# Editing an antibody Fv against histone H1

The target is histone H1 from Bacteroidota, possibly a single domain of it: MEEKFAQLKSIVTILETDMEKFVHKGNKSAGIRLRKNLQEMRELAADLRKEILATRNNTKMKVKV

The starting Fv, with heavy (HC) and light (LC) chains each numbered sequentially: VH: QVQLVQSGAEVKKPGASVKVSCKASGYISDEDRIHWVRQAPGQGLEWMGRIWYGVNLTKYAPRLQDRVTMTRDTSTSTVYMELSSLRSEDTAVYYCARRDGSGNLYWGQGTTVTVSS VL: DVVMTQSPLSLPVTLGQPASISCKSSQSLVDEDGDTYLNWFQQRPGQSPRRLIYWVSNRDSGVPDRFSGSGSGTDFTLKISRVEAEDVGVYYCMQNVGRYATFGQGTRLEIK

Co-folded model of the target and the binder:
Amino acid sequence: MEEKFAQLKSIVTILETDMEKFVHKGNKSAGIRLRKNLQEMRELAADLRKEILATRNNTKMKVKV
Amino acid sequence: QVQLVQSGAEVKKPGASVKVSCKASGYISDEDRIHWVRQAPGQGLEWMGRIWYGVNLTKYAPRLQDRVTMTRDTSTSTVYMELSSLRSEDTAVYYCARRDGSGNLYWGQGTTVTVSS
Amino acid sequence: DVVMTQSPLSLPVTLGQPASISCKSSQSLVDEDGDTYLNWFQQRPGQSPRRLIYWVSNRDSGVPDRFSGSGSGTDFTLKISRVEAEDVGVYYCMQNVGRYATFGQGTRLEIK
Repeated sequence: MEEKFAQLKSIVTILETDMEKFVHKGNKSAGIRLRKNLQEMRELAADLRKEILATRNNTKMKVKV
Repeated sequence: QVQLVQSGAEVKKPGASVKVSCKASGYISDEDRIHWVRQAPGQGLEWMGRIWYGVNLTKYAPRLQDRVTMTRDTSTSTVYMELSSLRSEDTAVYYCARRDGSGNLYWGQGTTVTVSS
Repeated sequence: DVVMTQSPLSLPVTLGQPASISCKSSQSLVDEDGDTYLNWFQQRPGQSPRRLIYWVSNRDSGVPDRFSGSGSGTDFTLKISRVEAEDVGVYYCMQNVGRYATFGQGTRLEIK
């Protein structure tokens, strides 16, 4: 869980150069790379959401008021 | 110009594990993906998985997911593939392949792993 | 799992003649952006594989223009306009449209 969160942060850092190239320099190839890498981020985020749900269900809170 | 050199041939018994290395002669970028593809004798190619080098993020073929682990050591520009609970059908040549940020694809020389009792 | 089916599995060809290899996928290889993730690989005897074609029809660097790819959706073709002796080997289609990649079973090209 923590590792996947760190991986998301690493991907954002790697994307910064292509974001600059795409937005400020009109580099079409950078846009293509951004979309492909963002797709990998989406997959990773979905995996993390599943992991959070599984952890929540397995440790079901017995919080009573 | 980047060369990928894989570790030498291995002979293993069923139930053991094998760890194959793939070392770049130069720098591996944070954007690079290292894939592993194997080929049993007289058979076709099988994609095993891949590691995103800079992120240390892996994807594995579903048939192998429970037995394969891919890791990397950034200090030595080396990627590893470990396959556990070996069976005779894991006898194959194991290739690493590097896909760089431009999409170019470079292959290692292959590592023969033989699983026999 | 996306299953890739090649035909023929064995292809004897006379030098200088054309060759054609079919690849069919069990699902569309078109992603949400409209890109089609079909690749062709060549493996010469005793060598590591080599990518020939990516995105259906784009030749990789150093690949001769006698190799061409075509197709859409689930049906794809690799063509060699004039087969040369160095083209002997096994040819694989491969998809990487989703999370995992899969290869076809291969087509062995031989000079008769």

All structures and binding changes here are computed, not measured, and reflect how a structure prediction model rates each variant's interface.

## 1. What does HC Tyr53Phe + LC Val97Leu do?

Predicted binding is about the same, so the starting design remains the reference, the best design so far on which each mutant is built. Neither position makes a lasting contact with the target before or after.

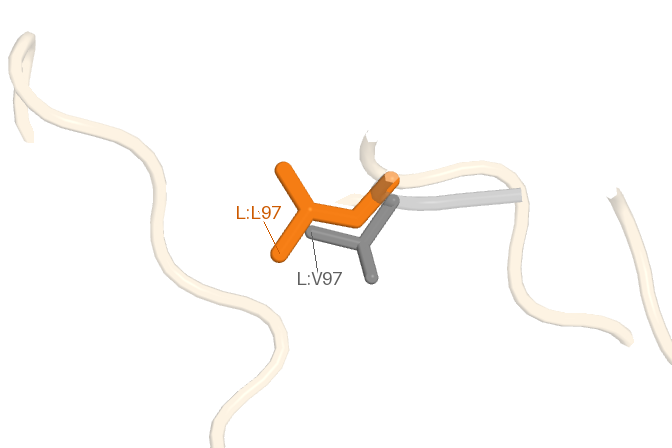
LC Val97Leu, with the old side chain gray and the new one orange; target residues, blue in close-ups, are too distant to appear. The close-ups each come from a single predicted structure, whose polar contacts are dashed; a bond that most other predictions lack is treated as absent in the text.

## 2. How does HC Glu31Gln + HC Arg99Leu fare?

It ranks better and becomes the reference. HC Glu31 only grazes target Ile14, whereas glutamine hydrogen-bonds to target Asp18 and Asn37 and rests against target Arg33. An amide probably suits this spot because it can donate hydrogen bonds to an aspartate that glutamate would repel. HC Leu99 brushes target Lys36, where arginine had no stable contact. Either edit could contribute.

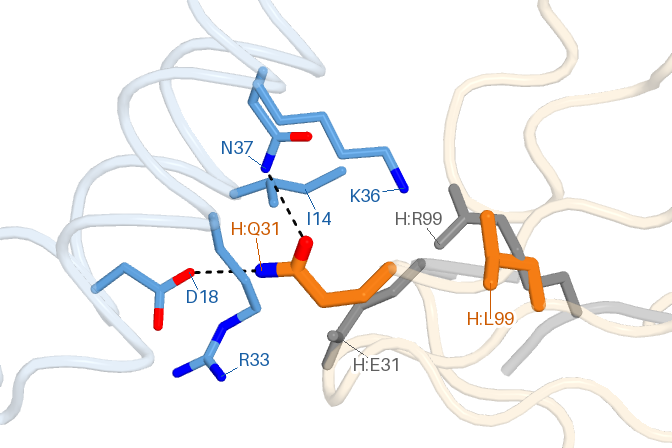
HC Glu31Gln + HC Arg99Leu with target Ile14, Asp18, Arg33, Lys36 and Asn37.

## 3. What happens with HC Gln31Phe + HC Arg50Tyr?

Predicted binding is far weaker, and both edits are dropped. The model cannot place this mutant reliably, so its contacts are unknown. Chemically, phenylalanine cannot reproduce the hydrogen bonds of HC Gln31, nor tyrosine the salt bridge from HC Arg50 to target Glu40.

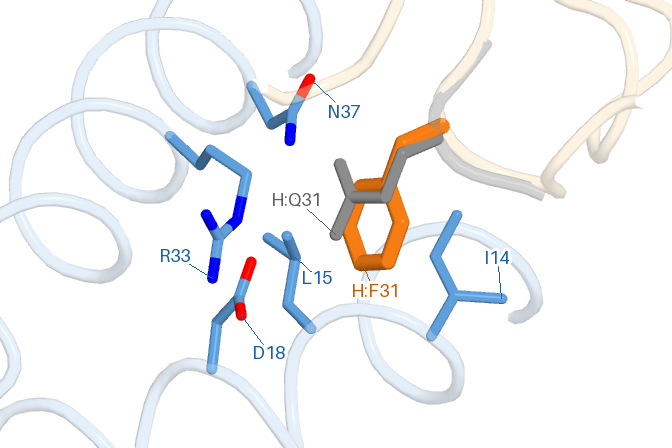
HC Gln31Phe with target Ile14, Leu15, Asp18, Arg33 and Asn37.

## 4. How does LC Arg99Lys compare?

It ranks worse, so arginine stays. LC Arg99 lies against target Glu43 and forms a salt bridge with target Asp47, despite the like charge of target Lys50 nearby. Lysine only skims the two acids. Since the charge is unchanged, arginine's reach and broad guanidinium group may be what matters.

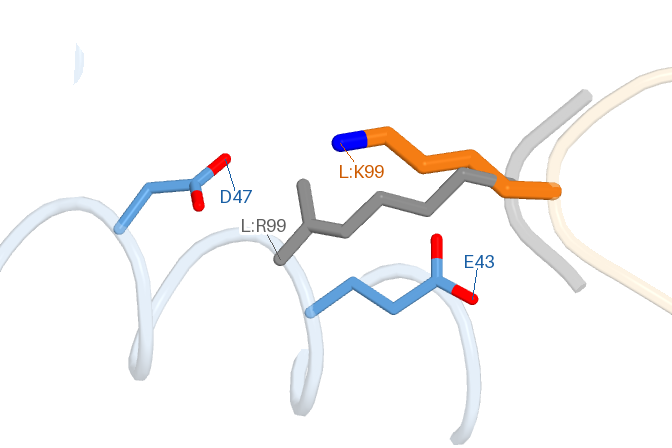
LC Arg99Lys beside target Glu43 and Asp47.

## 5. What follows from HC Arg33Asp + LC Glu32Tyr?

The pair is predicted to weaken binding greatly and is discarded. In the reference, HC Arg33 hydrogen-bonds to target Asn37 and pairs with target Glu40, while LC Glu32 pairs with target Arg42. No trustworthy complex emerges for the mutant, but neither new side chain has the charge those salt bridges require.

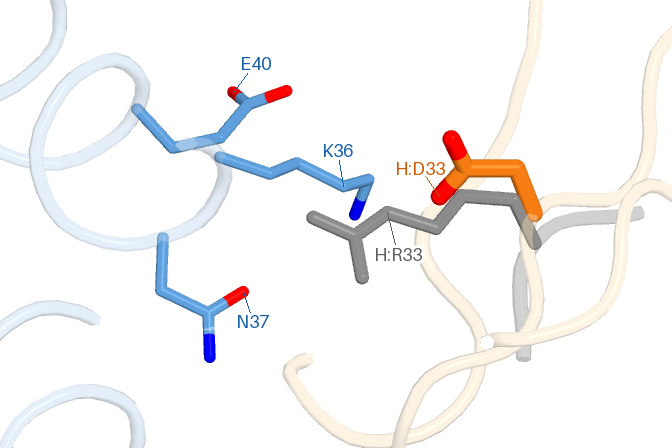
HC Arg33Asp with target Lys36, Asn37 and Glu40.

## 6. Where does HC Val55Ile + LC Arg99Lys rank?

It ranks far worse, and the reference stands. At HC position 55, packing shifts from target Gln7 and Ile11 to target Ser10 and Ile11. LC Lys99 keeps the salt bridge to target Asp47 this time but loses the packing against target Glu43. The drop exceeds that of lysine alone, suggesting that the bulkier isoleucine adds a cost.

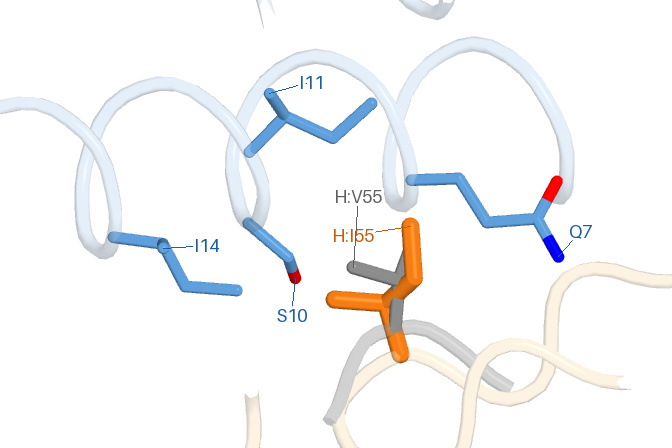
HC Val55Ile near target Gln7, Ser10, Ile11 and Ile14.

## 7. What does HC Gln31His + HC Arg33Gln do?

Predicted binding is much weaker, and neither edit is kept. The mutant's position on the target is uncertain. Both original residues hydrogen-bond to target Asn37, and the replacements, though polar, may not match that geometry. Glutamine also lacks the charge to pair with target Glu40.

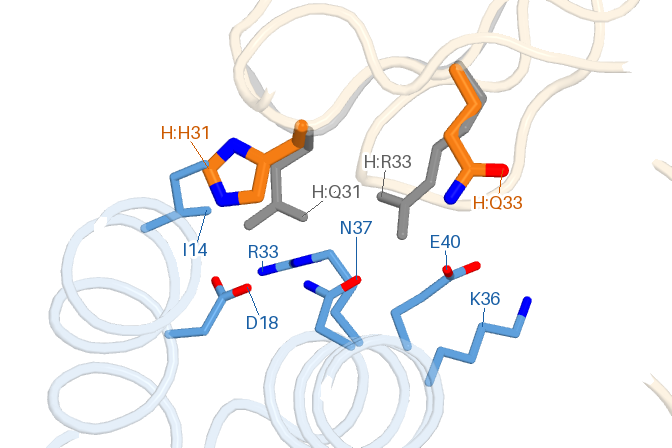
HC Gln31His + HC Arg33Gln with target Asp18, Arg33, Asn37 and Glu40.

## 8. What is the effect of LC Arg99Glu?

This mutant ranks far worse and is set aside. Glutamate still lies against target Glu43, but now puts two negative charges together, and the salt bridge to target Asp47 disappears. This acidic patch appears to favor a positive partner.

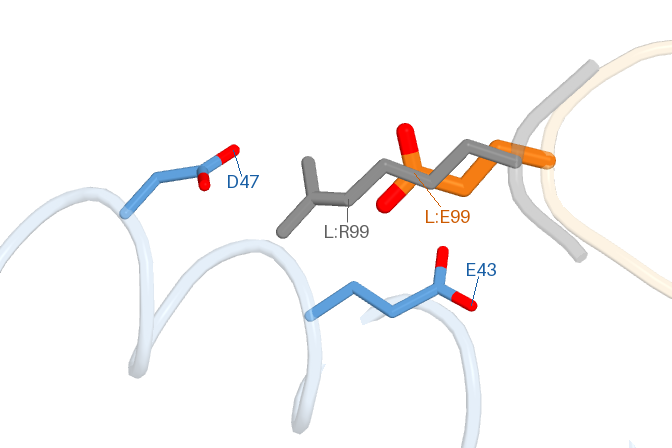
LC Arg99Glu beside target Glu43 and Asp47.

## 9. How does HC Asp30Trp + HC Gln31Ser fare?

It is predicted to weaken binding sharply, so the reference is unchanged. HC Trp30 contacts target Ile14, as aspartate did. HC Ser31 merely grazes that residue, giving up the hydrogen bonds to target Asp18 and Asn37 and the packing against target Arg33. Serine is probably too short, although tryptophan may share the blame.

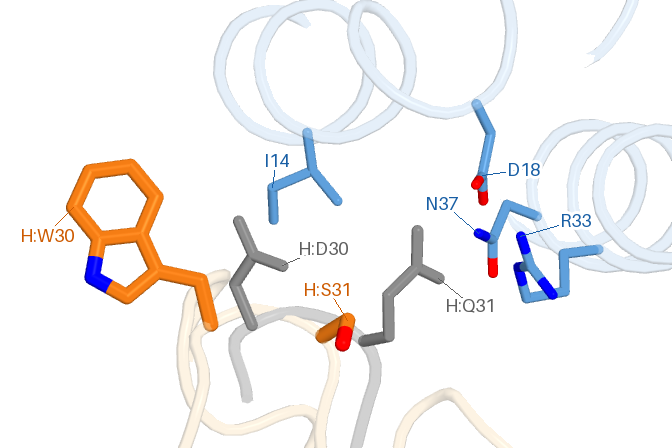
HC Asp30Trp + HC Gln31Ser with target Ile14, Asp18, Arg33 and Asn37.

## 10. What happens with HC Val55Ala + HC Gly101Tyr?

Predicted binding is stronger, and both edits enter the reference. HC Gly101 scarcely reaches target Arg33, while tyrosine hydrogen-bonds to target Asp18, Lys21 and Arg33 and packs against the aspartate and arginine. A ring tipped with a hydroxyl plausibly suits this charged surface.

HC Ala55 keeps its contact with target Ile11 but loses target Gln7. Elsewhere, some HC packing rearranges and LC Tyr37 picks up a hydrogen bond to target Lys36. The effects of the two edits cannot be separated.

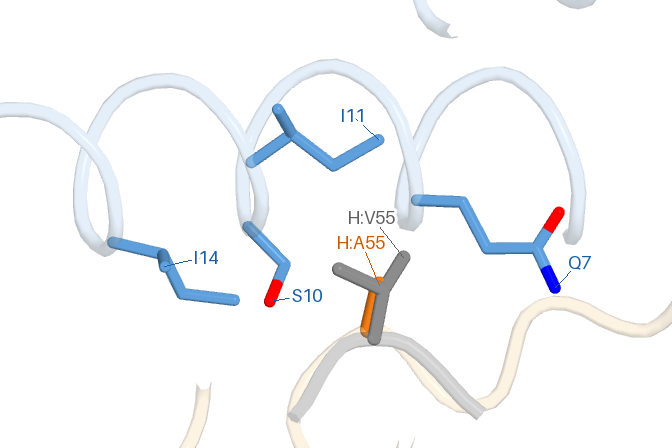
HC Val55Ala near target Gln7, Ser10, Ile11 and Ile14.

## 11. How does HC Ile28Leu compare?

It ranks about level with the reference and is not adopted. Neither of these similar hydrophobic side chains engages the target consistently.

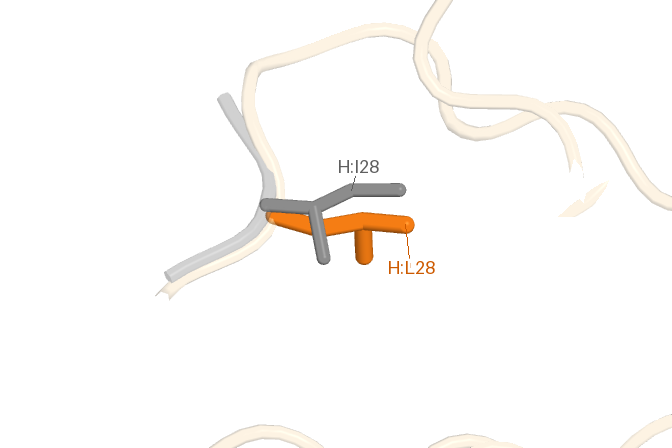
HC Ile28Leu, with no target residue near enough to draw.

## 12. What is the effect of LC Tyr37Ser?

The edit is predicted to strengthen binding and is carried forward. LC Tyr37 packs against and hydrogen-bonds to target Lys36, whereas serine makes no lasting contact. Meanwhile, LC Asp33 gains packing against target Arg35. The smaller residue might let the loop settle differently, but the contacts do not clearly explain the gain.

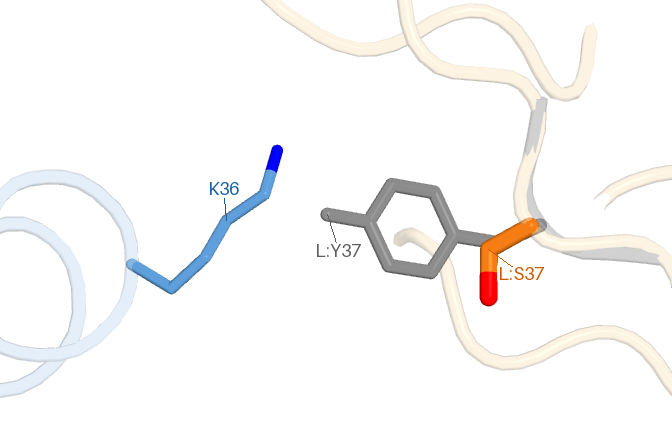
LC Tyr37Ser with target Lys36.

## 13. Where does HC Gln31Leu + LC Asp31Tyr rank?

It ranks far worse and is rejected. The model finds no dependable arrangement for the complex. Leucine cannot supply glutamine's hydrogen bonds to target Asp18 and Asn37, and tyrosine removes the charge that pairs LC Asp31 with target Lys36. Either loss could matter.

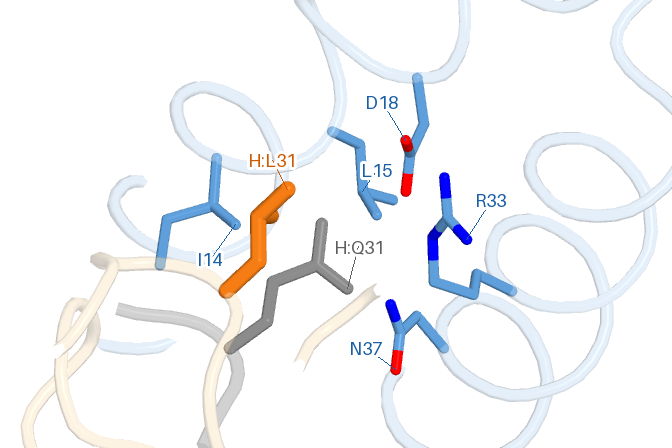
HC Gln31Leu with target Ile14, Leu15, Asp18, Arg33 and Asn37.

## 14. What follows from HC Arg33Tyr + LC Arg99Pro?

Predicted binding is far weaker, so both arginines stay. Their salt bridges to target Glu40 and Asp47, respectively, cannot form with neutral replacements. Proline may also distort its loop, though the modelled complex is too uncertain to tell.

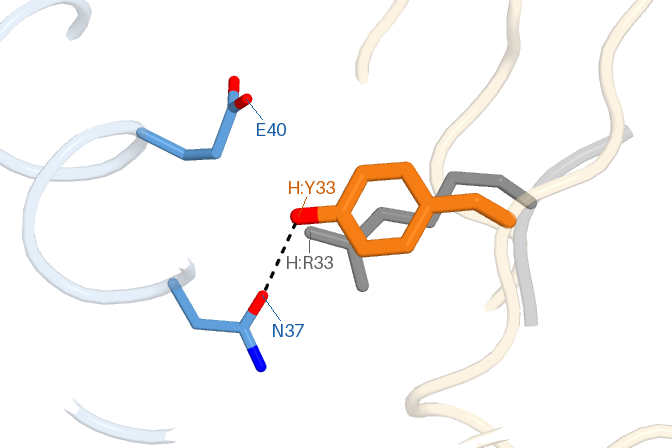
HC Arg33Tyr with target Asn37 and Glu40.

## 15. What does HC Tyr101Glu + LC Asp33Leu do?

The mutant ranks much worse, leaving the reference in place. HC Glu101 loses tyrosine's hydrogen bonds and only brushes target Arg33. LC Leu33 still rests against target Arg35 but cannot form aspartate's salt bridges to target Arg35 and Lys36. LC Asp31 and LC Asp35 also lose their bridges to that lysine, hinting that this acidic loop works as a unit.

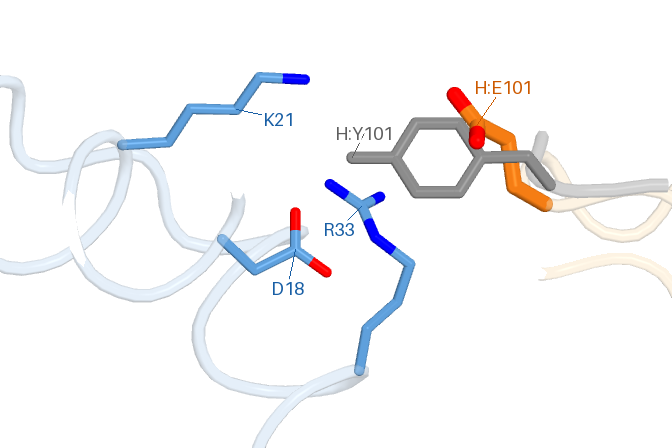
HC Tyr101Glu with target Asp18, Lys21 and Arg33.

## 16. How does HC Ile28Leu fare on the current reference?

Predicted binding is again essentially unchanged, and isoleucine stays. With LC Ser37 now present, neither side chain at HC position 28 holds a contact with the target.

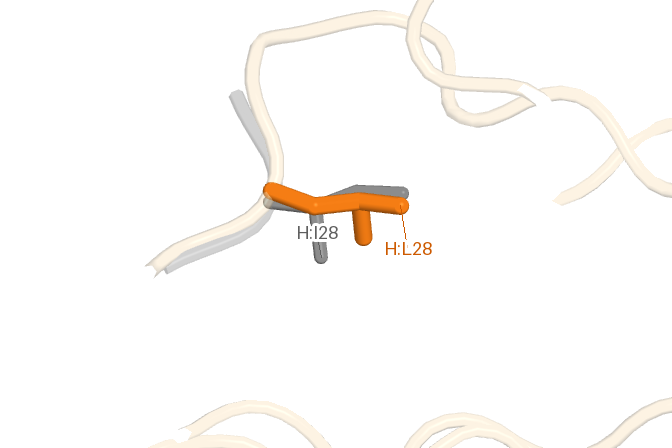
HC Ile28Leu, with no target residue within drawing range.

## 17. What happens with LC Ala101Ser?

It ranks about the same and is not retained. Neither alanine nor serine steadily contacts the target. HC Lys59 loses its salt bridge to target Glu40 and LC Arg99 its packing against target Glu43, with no evident cost.

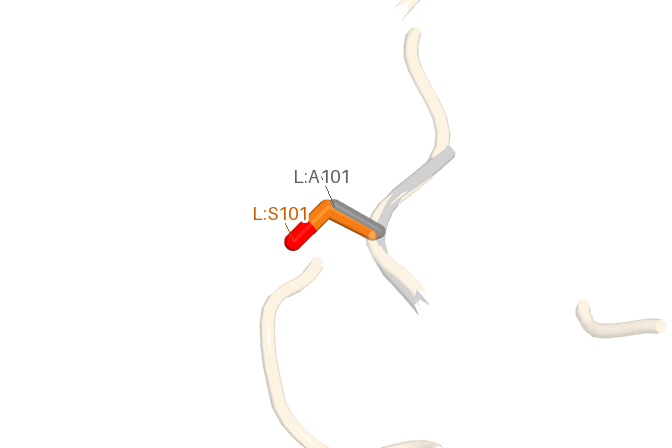
LC Ala101Ser, with no target residue close enough to show.

## 18. How does HC Tyr101Trp + LC Arg99Tyr compare?

Together they are predicted to weaken binding greatly, and the reference holds. HC Trp101 only skims target Arg33, losing the hydrogen bonds to target Asp18, Lys21 and Arg33. LC Tyr99 lies against target Glu40 and Glu43 but forfeits the salt bridge to target Asp47. Aromatic bulk seems a poor substitute for these polar contacts, though neither edit is tested alone.

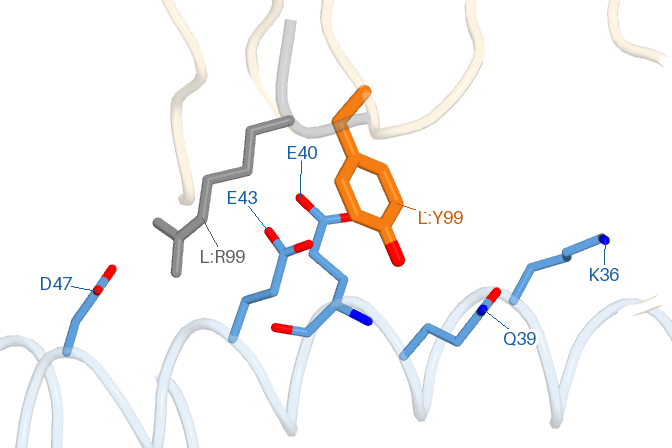
LC Arg99Tyr with target Lys36, Gln39, Glu40, Glu43 and Asp47.

## The final design and what the target wants

The best design is mutant 12, which carries HC Glu31Gln + HC Val55Ala + HC Arg99Leu + HC Gly101Tyr + LC Tyr37Ser. It ranks far better than the start, and its interface is predicted with confidence.

Final sequence: VH: QVQLVQSGAEVKKPGASVKVSCKASGYISDQDRIHWVRQAPGQGLEWMGRIWYGANLTKYAPRLQDRVTMTRDTSTSTVYMELSSLRSEDTAVYYCARLDYSGNLYWGQGTTVTVSS VL: DVVMTQSPLSLPVTLGQPASISCKSSQSLVDEDGDTSLNWFQQRPGQSPRRLIYWVSNRDSGVPDRFSGSGSGTDFTLKISRVEAEDVGVYYCMQNVGRYATFGQGTRLEIK

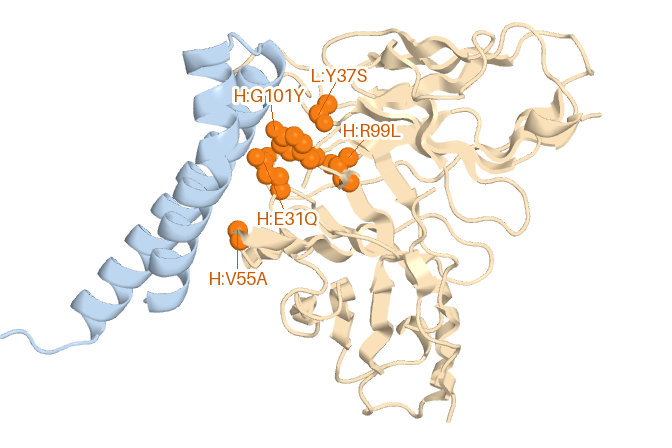
The final complex, with the target pale blue, the binder pale orange and side chains that differ from the start as orange spheres.

The predictions favor matching the charges along the target's helices. HC Arg33, HC Arg50 and HC Lys59 meet target Glu40, with the lysine also reaching target Glu43. LC Arg99 pairs with target Asp47, and single edits show that it outranks both lysine and glutamate. The acidic loop of LC Asp31, Glu32, Asp33 and Asp35 complements target Arg35, Lys36 and Arg42.

Around target Asp18, they favor neutral side chains long enough to hydrogen-bond, namely HC Gln31 and HC Tyr101, although this evidence comes from paired edits. HC Trp52 and the small HC Ala55 cover target Ile11, and HC Leu57 covers target Leu44. At LC position 37, serine is preferred to tyrosine despite making less contact.

The changes to avoid, by these predictions, are reversing or removing the paired charges and replacing the hydrogen-bonding residues at HC positions 31 and 101 with hydrophobic or shorter ones. Conservative swaps at positions that do not touch the target offer little.